# Fitting a nanobody to a DUF4351 protein

The target was a DUF4351 domain-containing protein from Moorena, or possibly one domain of it.

Target sequence: MPYVTSIERLARKEGIEEGILQNSRETLLEVLQVRFEDLPRELVDKINQIESVSVLKTLHRQGITIASLKEFQGWLDQLLSVEENRKLH

Starting nanobody: QVQLQESGGGLVQAGDSLRLSCAASGRTSSIIRMGWFRQAPGKEREFVAGIFWRSGLSHYADFVKGRFTISRDNVKNTVYLQMNSLKPEDTAVYYCAAARSYGSSTSTSGYDYWGQGTQVTVSS

The predicted pose of the binder on its target:
Amino acid sequence: MPYVTSIERLARKEGIEEGILQNSRETLLEVLQVRFEDLPRELVDKINQIESVSVLKTLHRQGITIASLKEFQGWLDQLLSVEENRKLH
Amino acid sequence: QVQLQESGGGLVQAGDSLRLSCAASGRTSSIIRMGWFRQAPGKEREFVAGIFWRSGLSHYADFVKGRFTISRDNVKNTVYLQMNSLKPEDTAVYYCAAARSYGSSTSTSGYDYWGQGTQVTVSS
């Protein structure tokens, strides 16, 4: 086939975008797993629910430098609380 | 329904090298990370090395850093442990383990599937 239909092109683009999002989540989880060894299930679930690549990149930079997992969880909860209030307003 | 089979163990002398292999079969697409543990007689099973299947990122227990290297072959669904500069203290049964989730990387409770083990014996 020398070319792809419009429906196939849209599906391919959406698959790439979902792949980038999932890759961003897993990159963050891997850094945290290596640094802190034990990840609470709740933390893993929260990260897997994030839909913004830019938020995940910010969290990734924090995950590299932050001193403890407890500090990371506190910062994450604060960030998610601000996002939730923004969506409601 | 993942099966893990270790191979490559044996008797070697101190200073020698040995490469262990762990072939995964079954529903391997669910695996996100794999690792090696070891158990000496009378001791608890302890973490040696781990690798994330997607990225190839690896990490090691402090006692083996610099001597052992974990790697993977995605085509063969196989994980390797290259062990260099072996010491008599490395004598143990080595177990391959796999996990479908993030969790504890250094505890046996963090892994869902286990091989039967391969004996490594290092004589002085």

The site comprised a helical stretch of the target from Asn23 to Val34, the loop residues Glu37, Asp38 and Leu39, and the helical Val44. The nanobody approached it with its complementarity-determining regions (CDRs).

All structures and binding outcomes here were computed predictions, and none was measured experimentally. Residues are numbered sequentially along each chain, without an antibody numbering scheme. Every swap was made in the nanobody, and each design was built from, and compared with, the running best.

## 1. p.Trp53Arg

The nanobody's Trp53, in CDR2, had no lasting contact with the target. With arginine there, the modelled interaction got stronger, and this design became the running best. Arg53 made no lasting contact either, although nearby Leu57 now rested against the target's Glu30. A positive charge may have suited this acidic site from a distance.

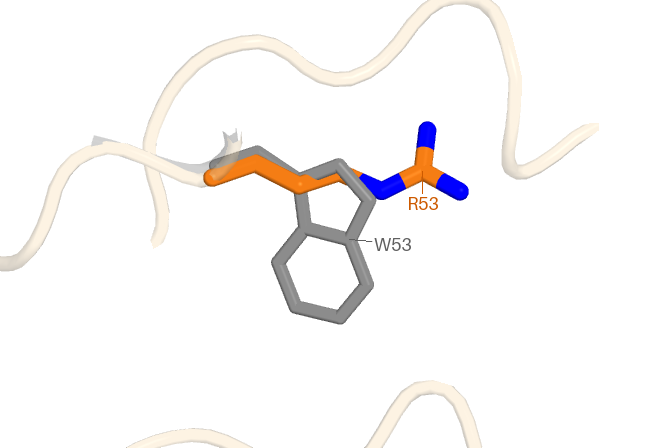
The p.Trp53Arg swap, with the old side chain gray and the new one orange; target residues, blue in the close-ups, are too distant to appear here. Each close-up shows one of several predicted models, with close polar atoms joined by dashes; some don't hold up in repeat predictions, and the text doesn't count them.

## 2. p.Tyr102Phe

In CDR3, Tyr102 lay against the target's Leu29, Glu30 and Val44. Removing its hydroxyl left predicted binding about the same, so tyrosine stayed. Phenylalanine kept those partners and added Glu26 and Gln33, suggesting that the ring did most of the work.

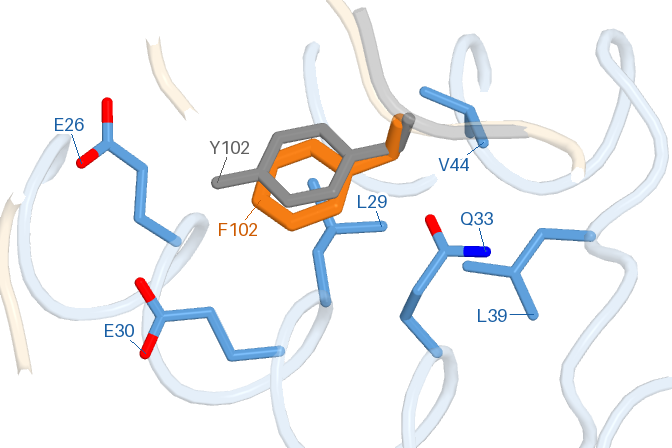
The p.Tyr102Phe swap among the target's Glu26, Leu29, Glu30, Gln33 and Val44.

## 3. p.Phe52Met and p.Thr106Gln

Phe52 in CDR2 touched the target's Glu30 and Gln33, while Thr106 in CDR3 touched Glu37. The pair was predicted to bind better and was carried forward. Both replacements kept the same partners. Elsewhere, the nanobody's Arg33 and Tyr102 gained contact with the target's Gln33, and Arg54 with Glu30. Flexible methionine may have let its neighbours settle, but this design could not separate the swaps.

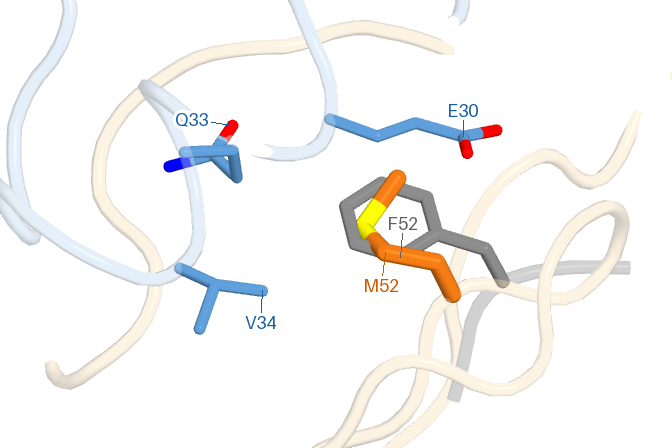
The p.Phe52Met swap beside the target's Glu30, Gln33 and Val34.

## 4. p.Tyr102Phe

Tyr102 now contacted the target's Leu29, Glu30, Gln33 and Val44. In this background, phenylalanine weakened the modelled interaction and was dropped. The ring lost Val44, although the nanobody's Met52 gained Val34. Its seating apparently depended on the surrounding residues.

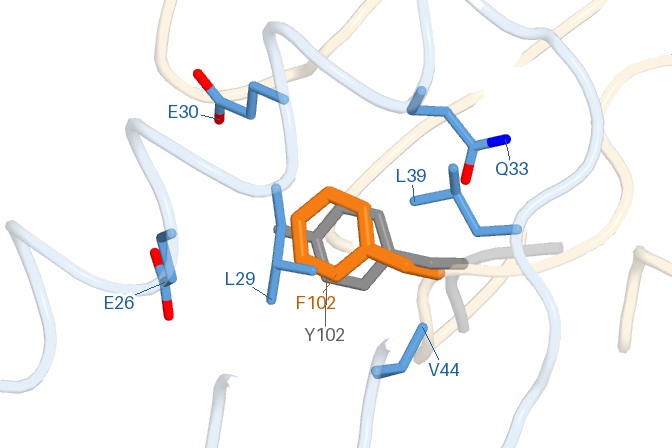
The p.Tyr102Phe swap near the target's Leu29, Glu30, Gln33 and Val44.

## 5. p.Gly103Thr and p.Ser104Lys

The backbone of Gly103, in CDR3, hydrogen-bonded to the target's Gln33 and to the backbone of Leu39, while Ser104 bonded to Asp38. Predicted binding was far worse, and both swaps were discarded. No reliable bound arrangement emerged. Glycine permits close approaches and unusual backbone angles, which branched threonine may have prevented, though lysine could also have been responsible.

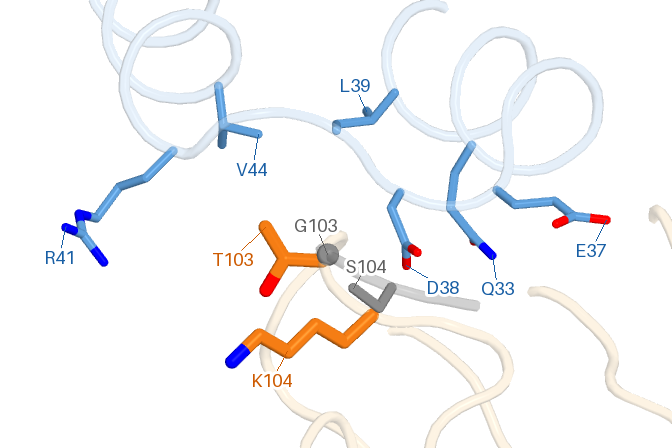
The p.Gly103Thr and p.Ser104Lys swaps by the target's Gln33, Glu37, Asp38 and Leu39.

## 6. p.Met52Ile

Met52 rested on the target's Glu30 and Gln33. Isoleucine made the modelled interaction much weaker, so methionine remained. Ile52 kept both partners and added Val34, while the nanobody's Arg54 stopped packing against Glu26. These small shifts did not explain so large a loss.

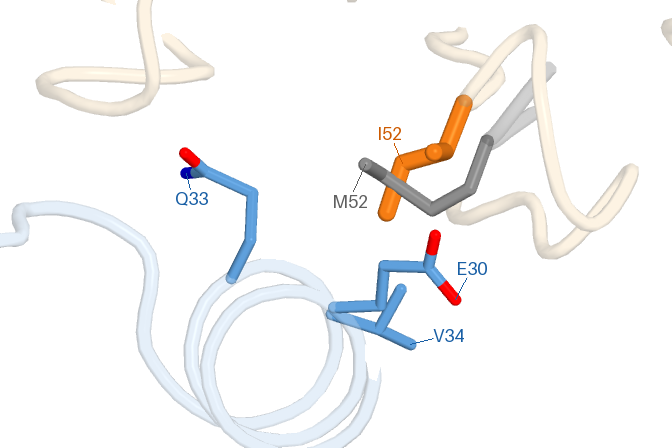
The p.Met52Ile swap facing the target's Glu30, Gln33 and Val34.

## 7. p.Gln106Thr

Gln106 lay against the target's Glu37. Restoring threonine strengthened the modelled interaction and gave a new running best. Thr106 kept that contact, the nanobody's His59 gained packing and a hydrogen bond with Glu37, and Met52 reached Val34. The shorter side chain may have let Glu37 settle nearer His59. The result also pointed to methionine as the useful swap in design 3.

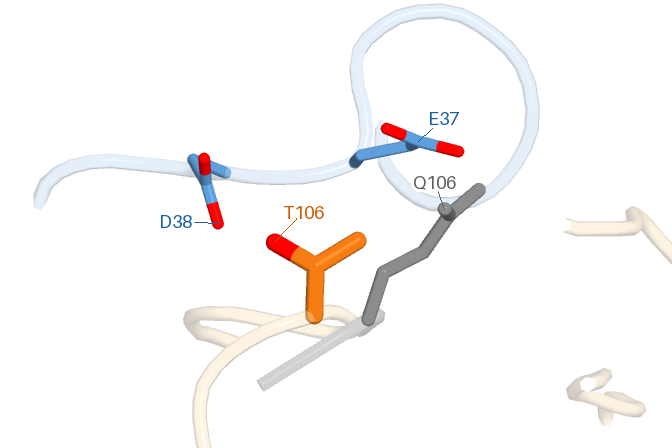
The p.Gln106Thr swap next to the target's Glu37 and Asp38.

## 8. p.Tyr102Phe and p.Ser104Met

Tyr102 covered the target's Leu29, Glu30, Gln33 and Val44, whereas Ser104 now only grazed Gln33, Glu37 and Asp38. This design was predicted to bind far worse and was set aside. Its placement was too uncertain to assign contacts. Phenylalanine alone had been less disruptive, so suspicion fell on a long, nonpolar methionine beside the acidic loop.

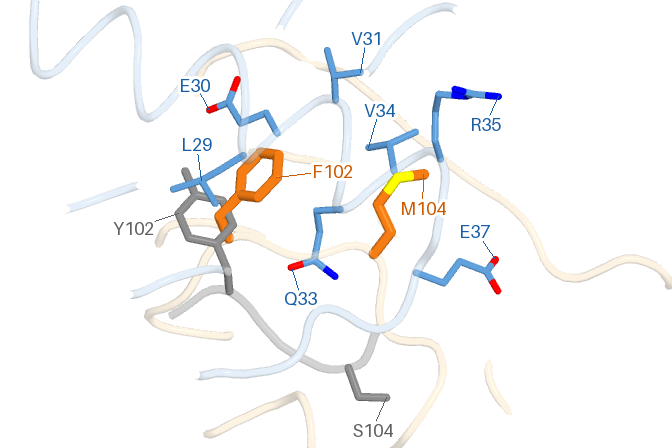
The p.Tyr102Phe and p.Ser104Met swaps, overlaid on the earlier pose, with target residues including Leu29, Glu30, Gln33 and Glu37.

## 9. p.Met52Ile and p.Ser104Met

Met52 touched the target's Glu30, Gln33 and Val34, and Ser104 skimmed Gln33, Glu37 and Asp38. The modelled interaction became far weaker, and neither swap was kept. There was no dependable model of the complex. Methionine at 104 was again a suspect, but isoleucine had also been costly on its own.

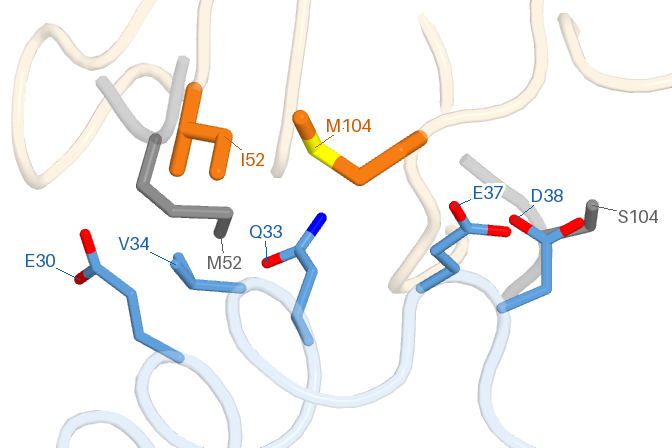
The p.Met52Ile and p.Ser104Met swaps with the target's Glu30, Gln33, Val34, Glu37 and Asp38.

## 10. p.Met52Ile, p.Tyr102Phe and p.Ser104Met

Met52 and Tyr102 both lay on the target's Glu30 and Gln33, with Ser104 at the edge of the acidic loop. Changing all three made predicted binding much worse, leaving the running best in place. Once more, no trustworthy pose emerged. Met104 was common to the last three designs, which implicated it without isolating it.

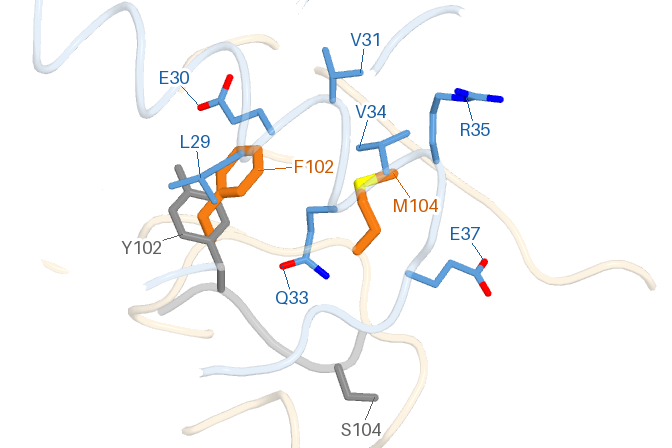
The p.Tyr102Phe and p.Ser104Met swaps, superimposed on the earlier pose, near the target's Leu29, Glu30, Gln33 and Glu37.

## 11. p.Tyr102Phe, p.Ser105Ala and p.Thr108Pro

In CDR3, Tyr102 held its patch around the target's Leu29 and Val44, Ser105 hydrogen-bonded to Gln33 and the Glu37 backbone, and Thr108 had no regular partner. Predicted binding hardly changed, and the swaps were not adopted.

Phe102 added the target's Glu26, and Pro108 stayed clear. Ala105 lost serine's side-chain bonds but kept the backbone bond to Glu37 and gained one to Asp38. The nanobody's Thr106 also bonded to Asp38, while Leu57 left Glu30. Gains and losses may have cancelled.

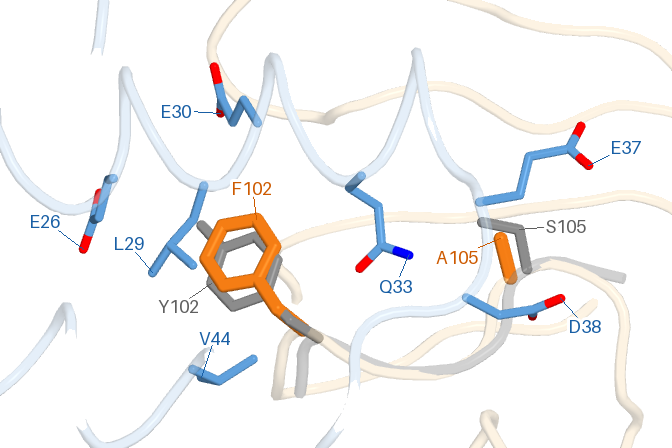
The p.Tyr102Phe and p.Ser105Ala swaps with the target's Leu29, Gln33, Glu37, Asp38 and Val44.

## 12. p.Met52Ile, p.Tyr102Phe and p.Ser105Ala

Met52 contacted the target's Glu30, Gln33 and Val34; Tyr102 contacted Leu29, Glu30, Gln33 and Val44; and Ser105 bonded to Gln33 and Glu37. Together, the swaps were predicted to bind better, and this design became the running best.

Ile52 and Phe102 kept their predecessors' partners. Ala105 and Thr106 hydrogen-bonded to the target's Asp38, and the nanobody's Arg33 bonded to Gln33, though Arg54 lost its packing on Glu30. Alanine may have let the loop reseat and freed Gln33 for arginine. Neither isoleucine nor phenylalanine had helped alone, so the credit belonged to the combination.

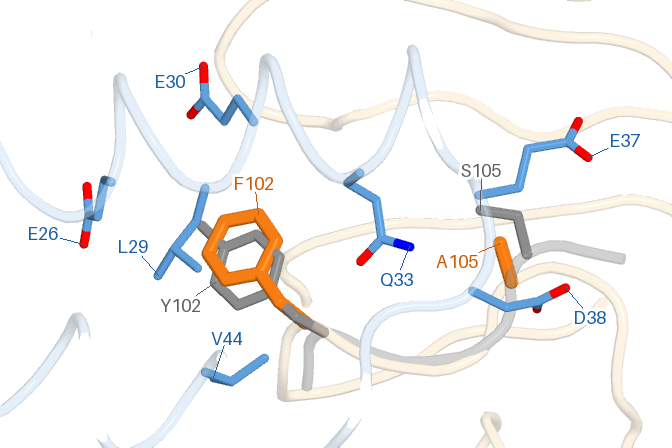
The p.Tyr102Phe and p.Ser105Ala swaps against the target's Leu29, Glu30, Gln33, Glu37 and Asp38.

## 13. p.Ser55Tyr and p.His59Tyr

In CDR2, Ser55 hydrogen-bonded to the target's Glu30, while His59 touched Val34 and bonded to Glu37. Two tyrosines left the modelled interaction far weaker and were rejected. The nanobody could not be placed with confidence. Either larger side chain might have crowded the target.

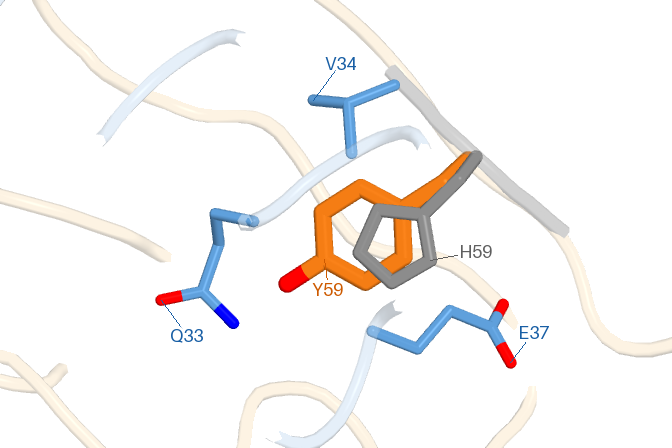
The p.His59Tyr swap, laid over the earlier pose, beside the target's Gln33, Val34 and Glu37.

## 14. p.Ile52Asn, p.Arg54Lys and p.Phe102Tyr

Ile52 lay on the target's Glu30, Gln33 and Val34, and Phe102 on the patch around Leu29. Arg54, in CDR2, hydrogen-bonded to Asn23 and Thr27 and formed salt bridges with Glu26 and Glu30. The design was predicted to bind much worse and went no further.

Asn52 retained only the target's Glu30. Lys54 bonded to Asn23 and touched Glu30 but lost both salt bridges, and a new bond from Tyr102 to Glu30 did not compensate. Lysine's single amino group probably could not replace arginine's broad guanidinium group, and polar asparagine may have added to the loss.

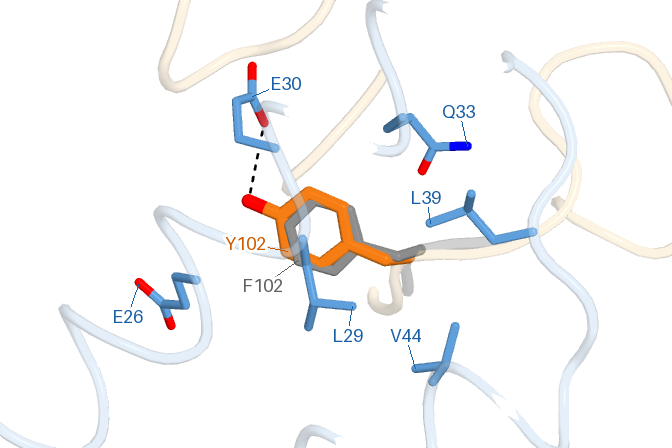
The p.Phe102Tyr swap among the target's Glu26, Leu29, Glu30, Gln33 and Val44.

## 15. p.Ser58Asn, p.Gly103Arg and p.Ser104Lys

Ser58 in CDR2 brushed the target's Val34, Gly103 made backbone bonds to Gln33 and Leu39, and Ser104 lightly touched the acidic loop. Predicted binding fell sharply, so the running best stood. No convincing bound pose was found. As in design 5, enlarging positions 103 and 104 may have disrupted the backbone fit despite the complementary charge.

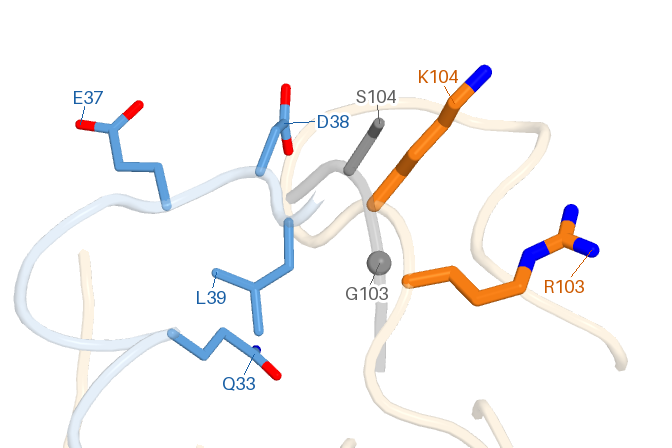
The p.Gly103Arg and p.Ser104Lys swaps near the target's Gln33, Glu37, Asp38 and Leu39.

## 16. p.Arg33His and p.His59Trp

The nanobody's Arg33, in CDR1, packed against and bonded to the target's Gln33, while His59 touched Val34 and bonded to Glu37. The modelled interaction got much weaker, and both swaps were abandoned. His33 kept only the hydrogen bond, and Trp59 only the packing. Ala105 gained contact with the target's Gln33, but Ile52 lost both Gln33 and Val34, perhaps because bulky tryptophan pushed CDR2 away.

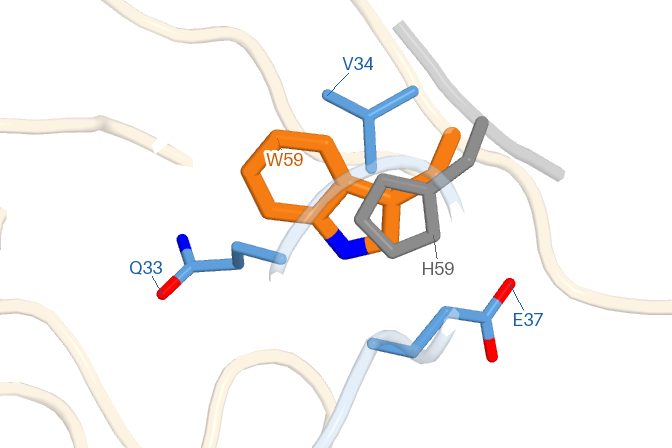
The p.His59Trp swap by the target's Gln33, Val34 and Glu37.

## 17. p.Arg33Lys, p.Ile52Tyr and p.Ser58Thr

The nanobody's Arg33 bonded to the target's Gln33, Ile52 touched Glu30, Gln33 and Val34, and Ser58 grazed Val34. This design was predicted to bind worse and was not kept.

Lys33 scarcely reached the target's Gln33, Tyr52 bonded to it instead, and Thr58 remained peripheral. Arg53 gained a salt bridge to Glu26, but Arg54 lost its bonds to Asn23 and Thr27 and its salt bridge to Glu30. The larger ring may have shifted CDR2, although no swap was isolated.

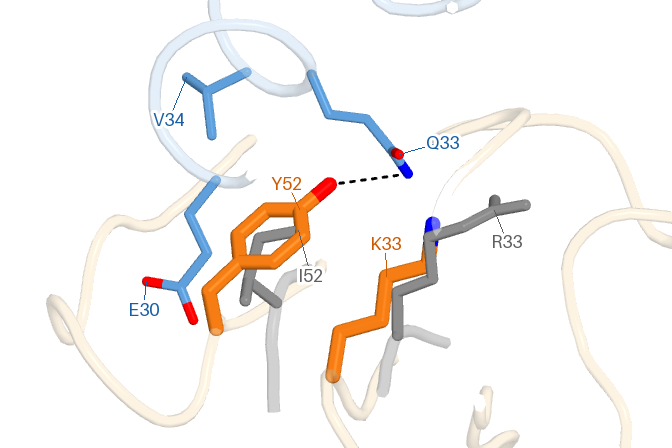
The p.Ile52Tyr and p.Arg33Lys swaps around the target's Glu30, Gln33 and Val34.

## 18. p.Phe102Met and p.Ala105Lys

Phe102 covered the target's Leu29, Glu30, Gln33 and Val44, and Ala105 made backbone bonds to Glu37 and Asp38. The modelled interaction was far weaker, so neither swap was retained. No credible pose remained. Losing the flat ring, crowding the loop with lysine, or both could have been the cause.

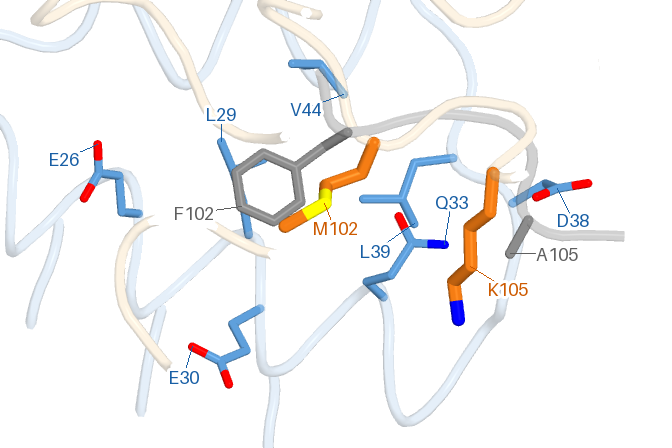
The p.Phe102Met and p.Ala105Lys swaps with the target's Leu29, Glu30, Gln33, Asp38 and Val44.

## What the predictions favored

Design 12 was the overall best, with a confidently modelled interface and far better predicted binding than the start. It carried p.Phe52Ile, p.Trp53Arg, p.Tyr102Phe and p.Ser105Ala.

Final nanobody: QVQLQESGGGLVQAGDSLRLSCAASGRTSSIIRMGWFRQAPGKEREFVAGIIRRSGLSHYADFVKGRFTISRDNVKNTVYLQMNSLKPEDTAVYYCAAARSFGSATSTSGYDYWGQGTQVTVSS

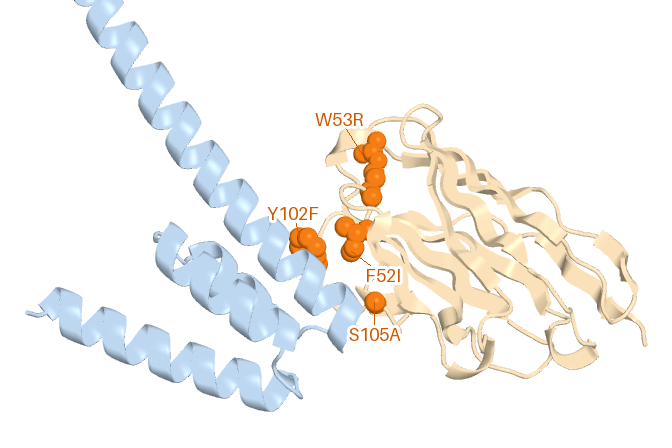
The final complex, with the target pale blue, the nanobody pale orange and side chains that differ from the start as orange spheres.

Along the target's helix, the predictions favored the nanobody's Arg54 spanning Asn23, Glu26, Thr27 and Glu30, with Arg53 adding positive charge nearby. Ser55 bonded to the target's Glu30, the nanobody's Arg33 held Gln33, and His59 linked Val34 with Glu37.

Packing called for an aromatic ring at nanobody position 102, over the target's Leu29 and Val44, and a medium-sized nonpolar residue at 52, beside Leu57 near Val34. Methionine served at 52, while isoleucine was favored only in company with Phe102 and Ala105.

Against the target's acidic loop, the predictions favored the nanobody's small Gly103, Ser104, Ala105 and Thr106, which allowed close backbone hydrogen bonding. The changes to avoid, though tested only in combinations, were larger side chains at 103 to 105, even positively charged ones, bigger rings at 55 or 59, and replacement of Arg33 or Arg54.